# Substitutions in a minibinder against a PilZ domain-containing protein

The target is a PilZ domain-containing protein from Rhizobiaceae.

Target sequence: MPLEHVHDQLRLRHPKRSFVQYRIDRPGFVTPIGHHLSTAMRYTCLIRSISSAGAVLSINKALTLPENFYLEIHGIRDEIPCTEFKRDGEELVVRFNMFLDADFLDLVLGRTPQDHEA

Starting binder: SLRMMLERLRTLKRTYLRIFRQGKSPEAKEIARMFEFIMESQINEFERLIRAGSPAARREAIELYVDALDIIQIFAEAYVEIIRGE

The predicted pose of the binder on its target:
Amino acid sequence: MPLEHVHDQLRLRHPKRSFVQYRIDRPGFVTPIGHHLSTAMRYTCLIRSISSAGAVLSINKALTLPENFYLEIHGIRDEIPCTEFKRDGEELVVRFNMFLDADFLDLVLGRTPQDHEA
Amino acid sequence: SLRMMLERLRTLKRTYLRIFRQGKSPEAKEIARMFEFIMESQINEFERLIRAGSPAARREAIELYVDALDIIQIFAEAYVEIIRGE
Repeated sequence: MPLEHVHDQLRLRHPKRSFVQYRIDRPGFVTPIGHHLSTAMRYTCLIRSISSAGAVLSINKALTLPENFYLEIHGIRDEIPCTEFKRDGEELVVRFNMFLDADFLDLVLGRTPQDHEA
Repeated sequence: SLRMMLERLRTLKRTYLRIFRQGKSPEAKEIARMFEFIMESQINEFERLIRAGSPAARREAIELYVDALDIIQIFAEAYVEIIRGE
């Protein structure tokens, strides 16, 4: 399958910047980023998949979000600054403002952080 | 010359994305979506490294540029295979 071959080639040739999307189906929240805004406006989401560079979320299709927001993942305290990449109904694709650390992504995926050098 | 590399990445993204968006199948549409996302992420990181301005950031930016060229090759080869099956 050509698409699966892309995933395999990206994993093999660019391991430090894994763009592979991992299906996690984890609950989370999105919080708008705004000048002088309170964080009282937290909205539930489902984090369908995640990579080092971004995530695919399911959100209420009627919800309108600003371009920039924080993503929270259930069970993880850190807030991840995000930018909207594309919205299609319930589906929201977000780009992380900075690539996630490998250790942080391992935590999200339920993996033991790797402590080896390539 | 890092600004020239950044402009080159923007041009390459635009050019190949236009090509990939001509594909009709669900696979071709997914190739275009993945490519757009990855290239935007690469360009954003390249911009961040330019702003950092250190010699280490400059070296990393060049590595990122070379990686981006290889990523384009991976997607282009996959796209050719997809449209051969259409």

Every structure and outcome here is a computed prediction, not an experimental measurement.

## Trial 1: L64I + E81Q

Introduced into the starting binder, L64I + E81Q is a predicted improvement for binding. Both positions lie in binder helix 3. L64 only grazes target R17, whereas I64 rests against it, and binder E63 gains a salt bridge to target K16. Position 81 loosens its contact with target P2. Isoleucine, which branches nearer the backbone, may fit R17 better, though the pair does not isolate it. Both substitutions carry forward into the reference, the best design so far, on which each trial builds.

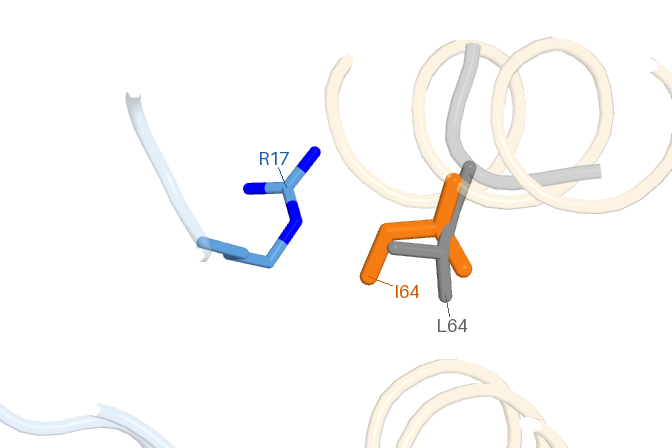
L64I beside target R17, with the old side chain gray, the new one orange and the target blue. Only one of the repeated predictions is pictured each time, with dashes for its possible hydrogen bonds; a bond that most other predictions lack is treated as absent in the text.

## Trial 2: S41N

What is modeled here is S41N, and it appears to impair binding severely. In binder helix 2, S41 sits against target F19, but asparagine finds no stable partner. Binder Q42, E45 and R48 also lose target F19, F99 and M98, respectively. The larger polar amide may fit poorly enough to disturb this whole stretch.

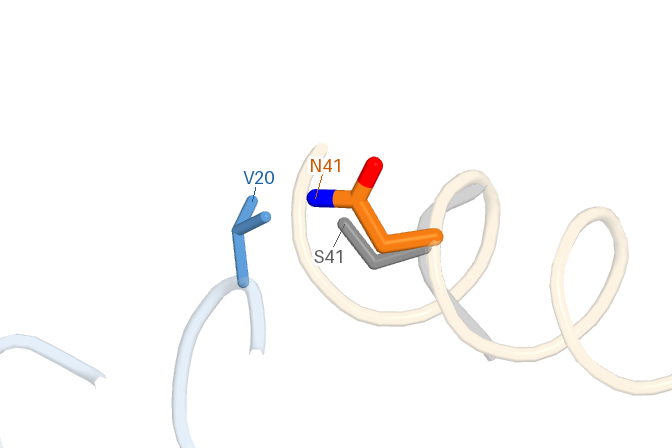
S41N near target V20, with the old binder laid onto the new pose.

## Trial 3: S41M + E45R

S41M + E45R is expected to weaken the complex greatly. M41 trades target F19 for R95 and F99. Binder E45 lies against F99, whereas R45 brings a positive charge near target R17. Despite new contacts elsewhere, binder Q42 and R48 lose theirs, and E63 loses target K16. Charge repulsion and crowding at 41 are both plausible causes.

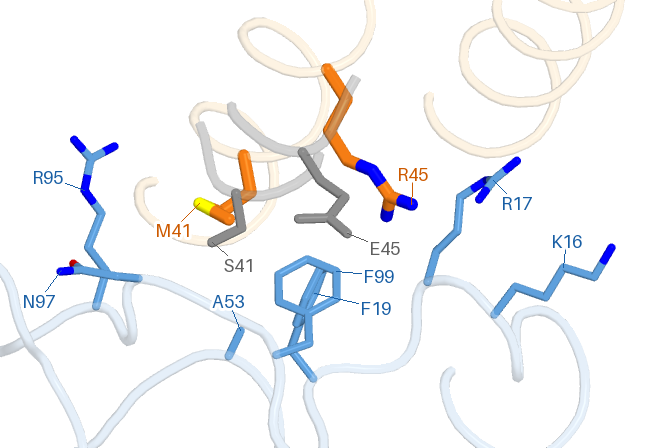
S41M + E45R among target residues including R17, F19, R95 and F99.

## Trial 4: E60L + E63K

Predicted binding after E60L + E63K is reduced. These helix 3 glutamates form salt bridges, E60 to target R17 and E63 to both K16 and R17. Neither replacement holds a contact, and binder Q42, E45 and R48 disengage too. This basic target loop probably needs acidic partners, whereas leucine is uncharged and lysine is positive.

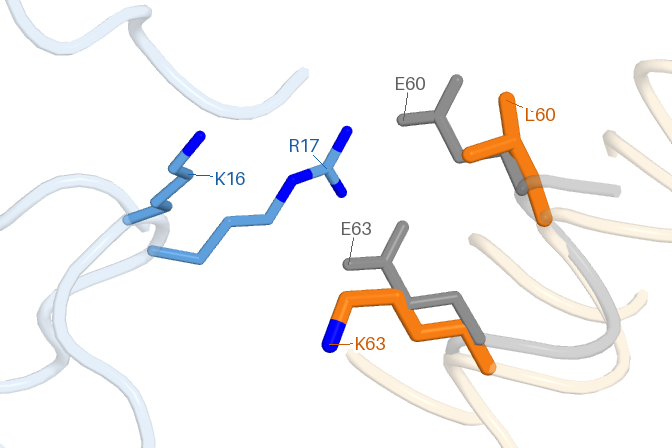
E60L + E63K with target K16 and R17.

## Trial 5: E27W

The E27W variant is predicted to lose affinity. In helix 2, E27 touches target L3, while tryptophan lies against M1 and P2 instead. Farther away, binder D67 loses its salt bridge to target R17. Accommodating the large ring at the start of the target chain may shift the binder at that bridge's expense.

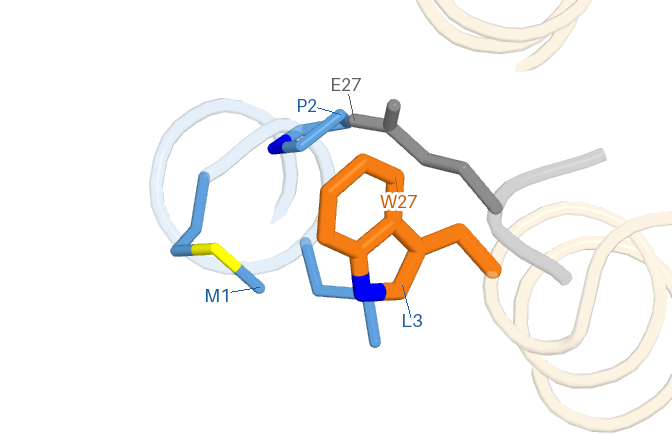
E27W with target M1, P2 and L3.

## Trial 6: R48Q + I64L

The R48Q + I64L variant is computed to be a far worse binder than the reference. R48, in helix 2, lies along target M98, a contact the shorter glutamine does not keep. Restoring L64 leaves only a glancing touch on target R17. Two contacts fade together, so the loss cannot be assigned to either alone.

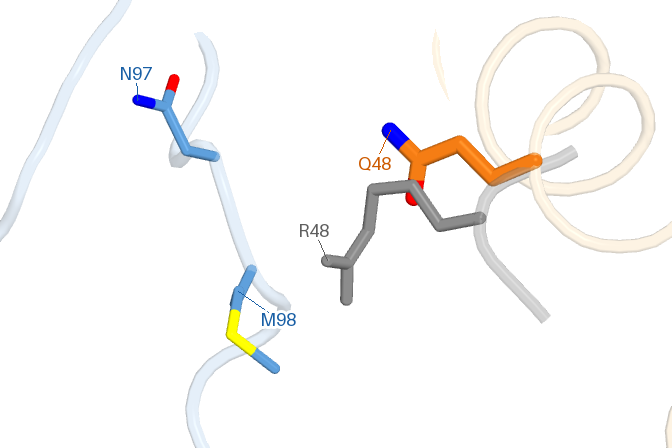
R48Q with target N97 and M98.

## Trial 7: E40I + E63H

Introduced into the reference, E40I + E63H is a predicted setback for binding. Position 40 in helix 2 moves from target F85 to R95, and binder F37 adds target V94. Histidine, mostly uncharged at neutral pH, keeps neither of E63's bridges to target K16 and R17. That loss is a plausible cause, though E40I may contribute.

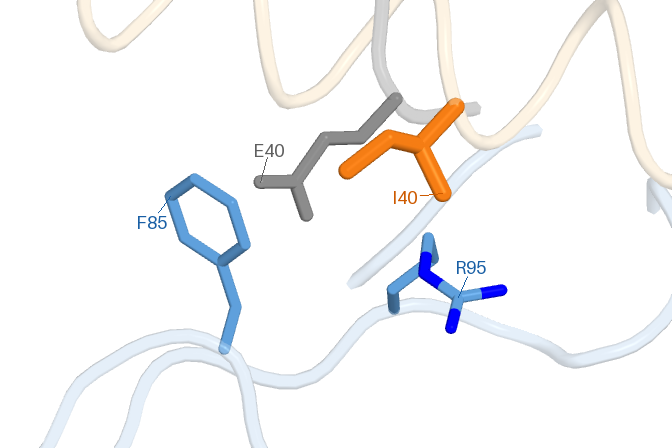
E40I with target F85 and R95.

## Trial 8: R48F

Modeled alone, R48F appears to impair binding severely. Arginine rests against target M98, but phenylalanine only brushes it. A hydrophobic ring might seem a natural partner for methionine, yet arginine also offers a hydrocarbon stretch, and its reach and flexibility may suit this site better.

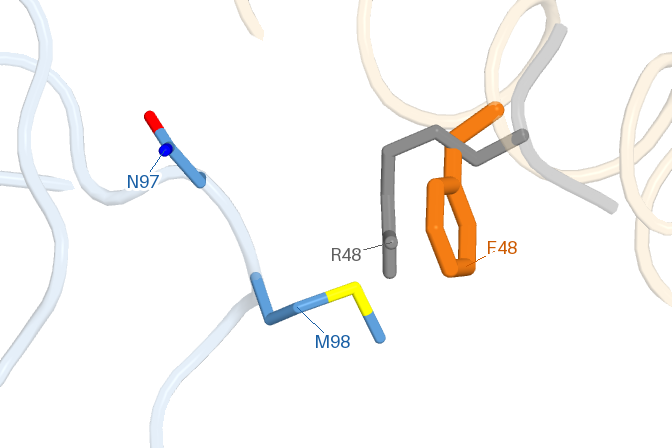
R48F with target N97 and M98.

## Trial 9: R48Y + I71Y

R48Y + I71Y is expected to weaken the complex. Y48 retains target M98. In helix 3, Y71 keeps isoleucine's contact with target H14, adds L10 and F19, and hydrogen-bonds to the R17 backbone. However, binder Q42 loses target F19, and E63 loses target K16. The added contacts may come at the cost of more useful ones.

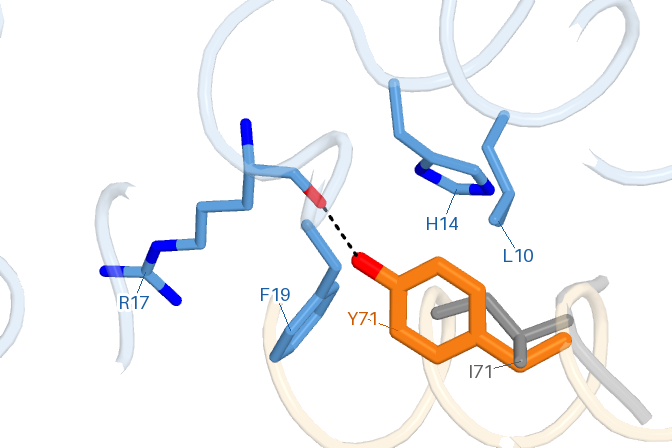
I71Y with target L10, H14, R17 and F19.

## Trial 10: D70Q

Predicted binding after D70Q is sharply reduced. D70, in helix 3, forms a salt bridge with target R13 and both leans on and hydrogen-bonds to H14. Glutamine merely skims the two. Binder E63 also loses target K16, although E40 gains target R95. Aspartate's charge and short reach probably both matter here.

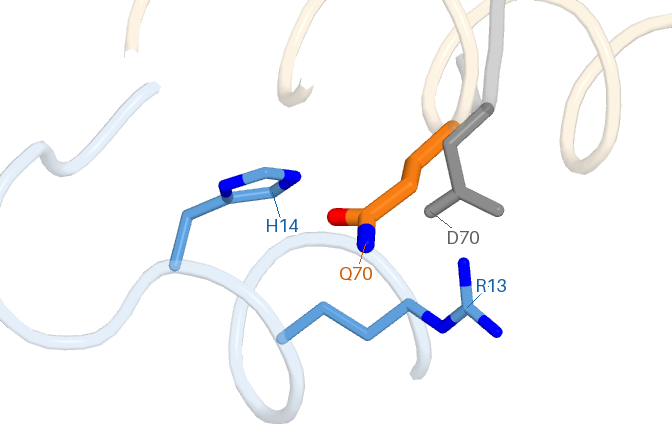
D70Q with target R13 and H14.

## Trial 11: E30K + A78R

The E30K + A78R variant is predicted to lose a great deal of affinity. In the reference, E30 in helix 2 meets target L3, and A78 in helix 3 lightly touches target P2 and V6. The variant cannot be placed reliably, so its contacts offer no explanation. Long, positive side chains may suit this nonpolar patch poorly.

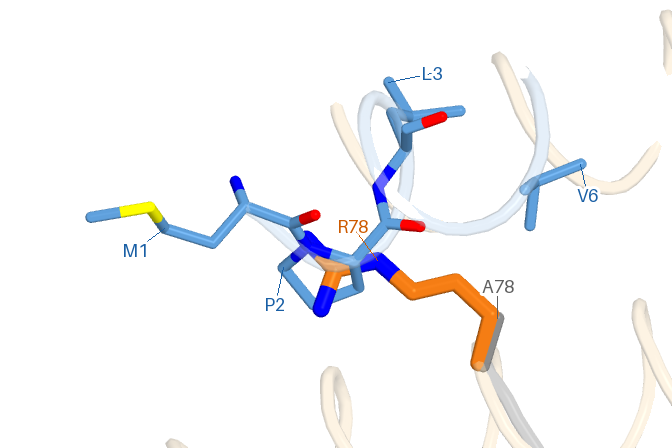
A78R near target M1, P2, L3 and V6, with the variant laid onto the earlier design's pose.

## Trial 12: R48V

The R48V variant is computed to be a worse binder than the reference. Valine gives up arginine's contact with target M98, presumably because it is too short. The penalty is smaller than with phenylalanine, which suggests that an awkwardly placed ring can cost more than a missing contact.

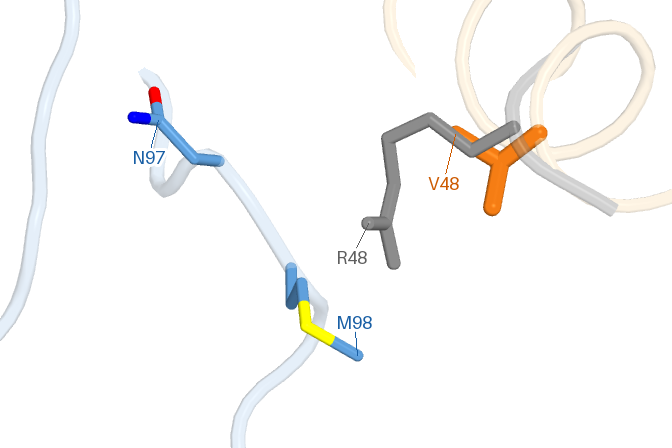
R48V with target N97 and M98.

## Trial 13: E60H

Introduced alone, E60H is a large predicted setback for binding. The salt bridge to target R17 disappears, and histidine finds no lasting partner. Binder E63 also loses target K16, and Q42 loses target F19. This supports a role for negative charge at 60, though the contacts do not explain why E60L + E63K costs less.

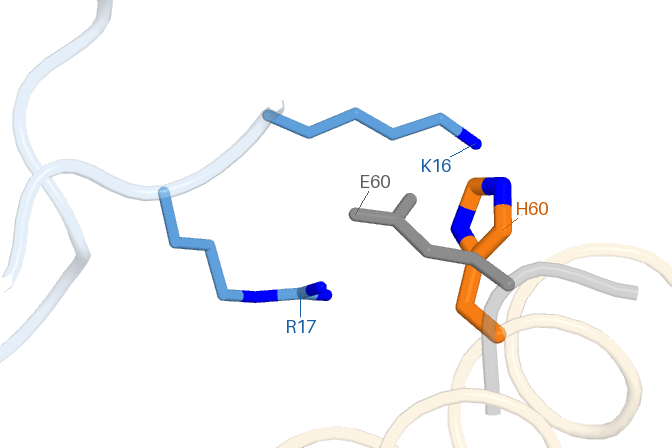
E60H with target K16 and R17.

## Trial 14: I38W

What is modeled here is I38W, and it appears to impair binding. Like isoleucine, this helix 2 tryptophan contacts target F19, and it adds a hydrogen bond to the R17 backbone. Binder M34, I71 and A78 gain contacts, while E27 loses target L3. These changes do not readily explain the decline, but the ring's bulk may strain the fit.

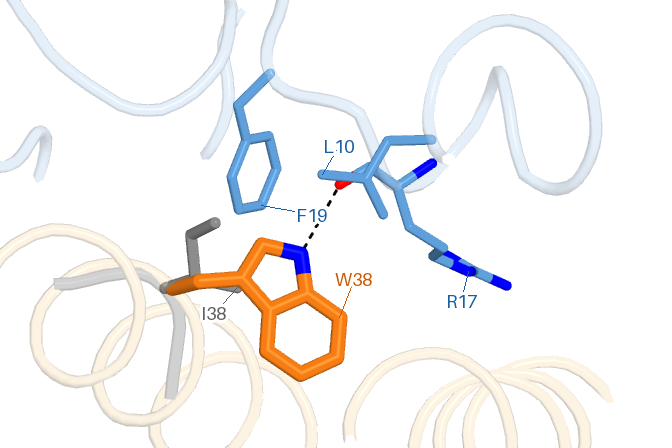
I38W with target L10, R17 and F19.

## Trial 15: I38F + F75Y

I38F + F75Y is expected to weaken the complex greatly. In the reference, I38 meets target F19, and F75 in helix 3 lies against target V6 and L10. No dependable arrangement emerges for the variant, so its contacts are unknown. Both side chains grow, making crowding a possible cause.

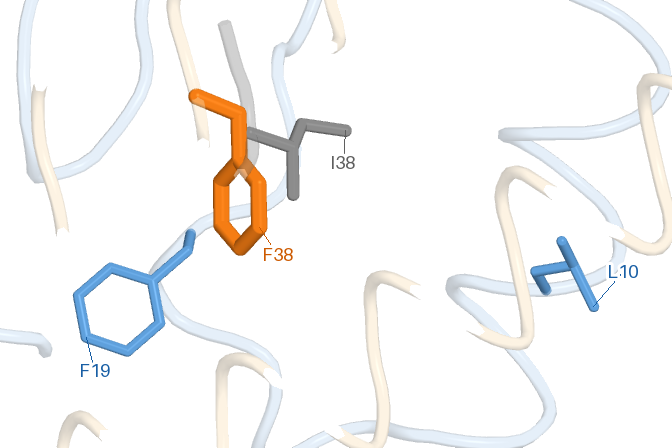
I38F with target L10 and F19.

## Trial 16: F75I

Predicted binding after F75I is improved. Phenylalanine contacts target V6 and L10, whereas isoleucine only grazes V6. The gains appear elsewhere: binder M34 meets target V6, binder A78 meets target P2, and binder N44 hydrogen-bonds to the backbone of target N97. A smaller side chain may let both helices settle closer. F75I carries forward into the new reference.

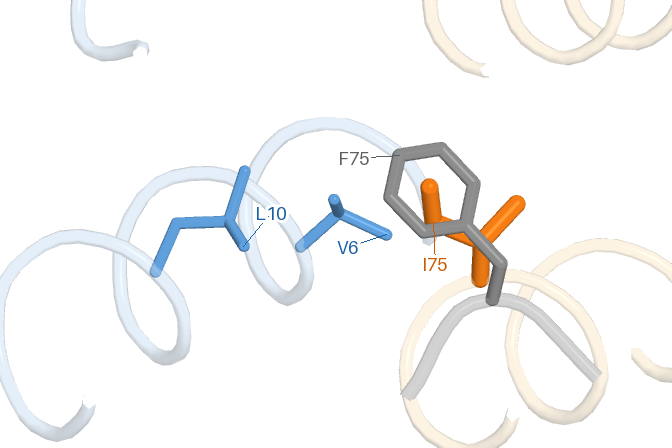
F75I with target V6 and L10.

## Trial 17: E63F

The E63F variant is predicted to lose affinity relative to the new reference. Glutamate's salt bridges to target K16 and R17 give way to a faint touch on R17. Aromatic rings can attract positive side chains, but this one seems a poor replacement for an opposite charge.

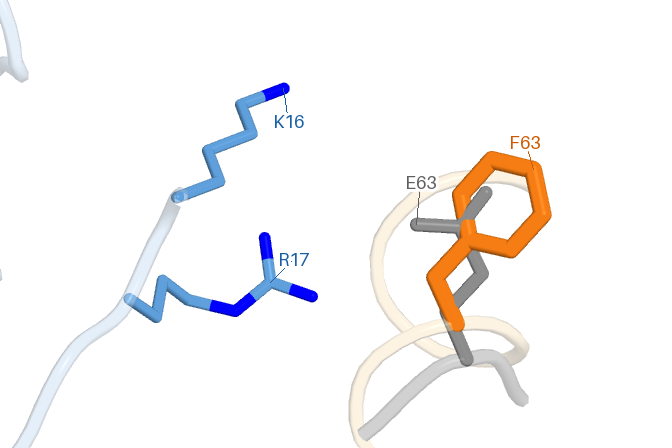
E63F with target K16 and R17.

## Trial 18: E77D + Q81E

The E77D + Q81E variant is computed to be about as good a binder as the reference. In helix 3, neither acid at 77 engages the target steadily, and position 81 contacts target P2 as either glutamine or glutamate. This tolerance hints, without proving, that L64I matters more than E81Q in trial 1. The reference stays unchanged.

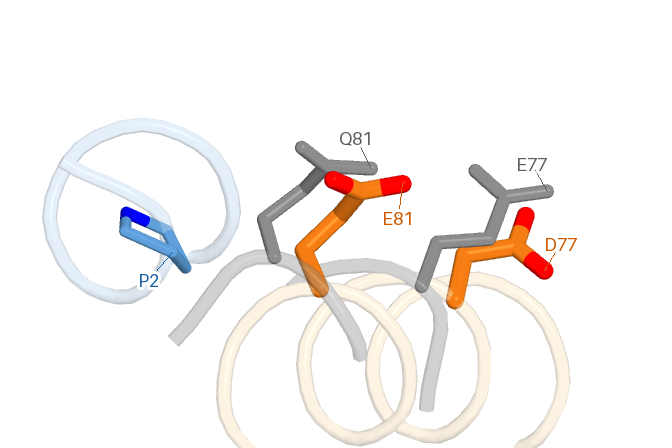
E77D + Q81E with target P2.

## What this target wants from a binder

The best design carries L64I + F75I + E81Q. It is predicted to bind far better than the starting binder, and its interface is modeled with confidence.

Final binder: SLRMMLERLRTLKRTYLRIFRQGKSPEAKEIARMFEFIMESQINEFERLIRAGSPAARREAIEIYVDALDIIQIIAEAYVQIIRGE

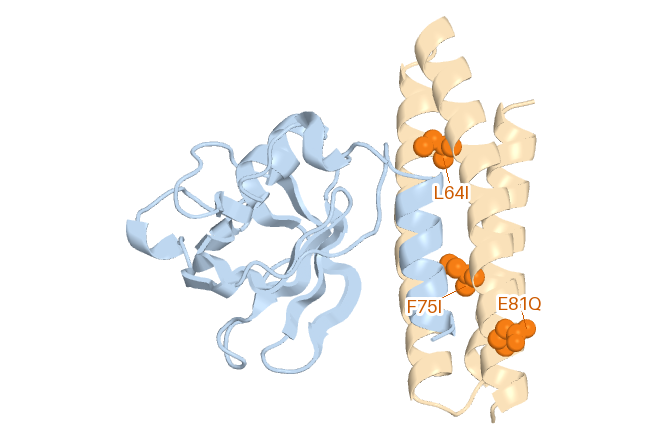
The final complex, with the target pale blue, the binder pale orange and the side chains of L64I + F75I + E81Q as orange spheres.

On binder helix 3, the predictions favor acids facing the target's basic residues: E60, E63 and D67 around K16 and R17, and D70 at R13 and H14. Every variant that removes the acid at 60, 63 or 70 fares worse. Medium-sized aliphatic side chains complete this face, with I64 against target R17, I71 against L10 and H14, and I74 against V6, Q9 and R13. At 75, isoleucine is preferred to phenylalanine despite touching less.

On binder helix 2, F37 spans target F19, A53, F85, V93 and R95, although no trial tests it. The predictions favor keeping isoleucine at 38 and a small serine at 41 beside target F19, and a long, flexible arginine at 48 against target M98. Binder positions 77 and 81 appear to tolerate conservative changes.

The predictions disfavor variants that bring positive charge near target K16 and R17, or new aromatic rings to binder positions 27, 38, 48 and 63. Overall, they favor complementary charges and side chains compact enough to let both helices sit against the target together.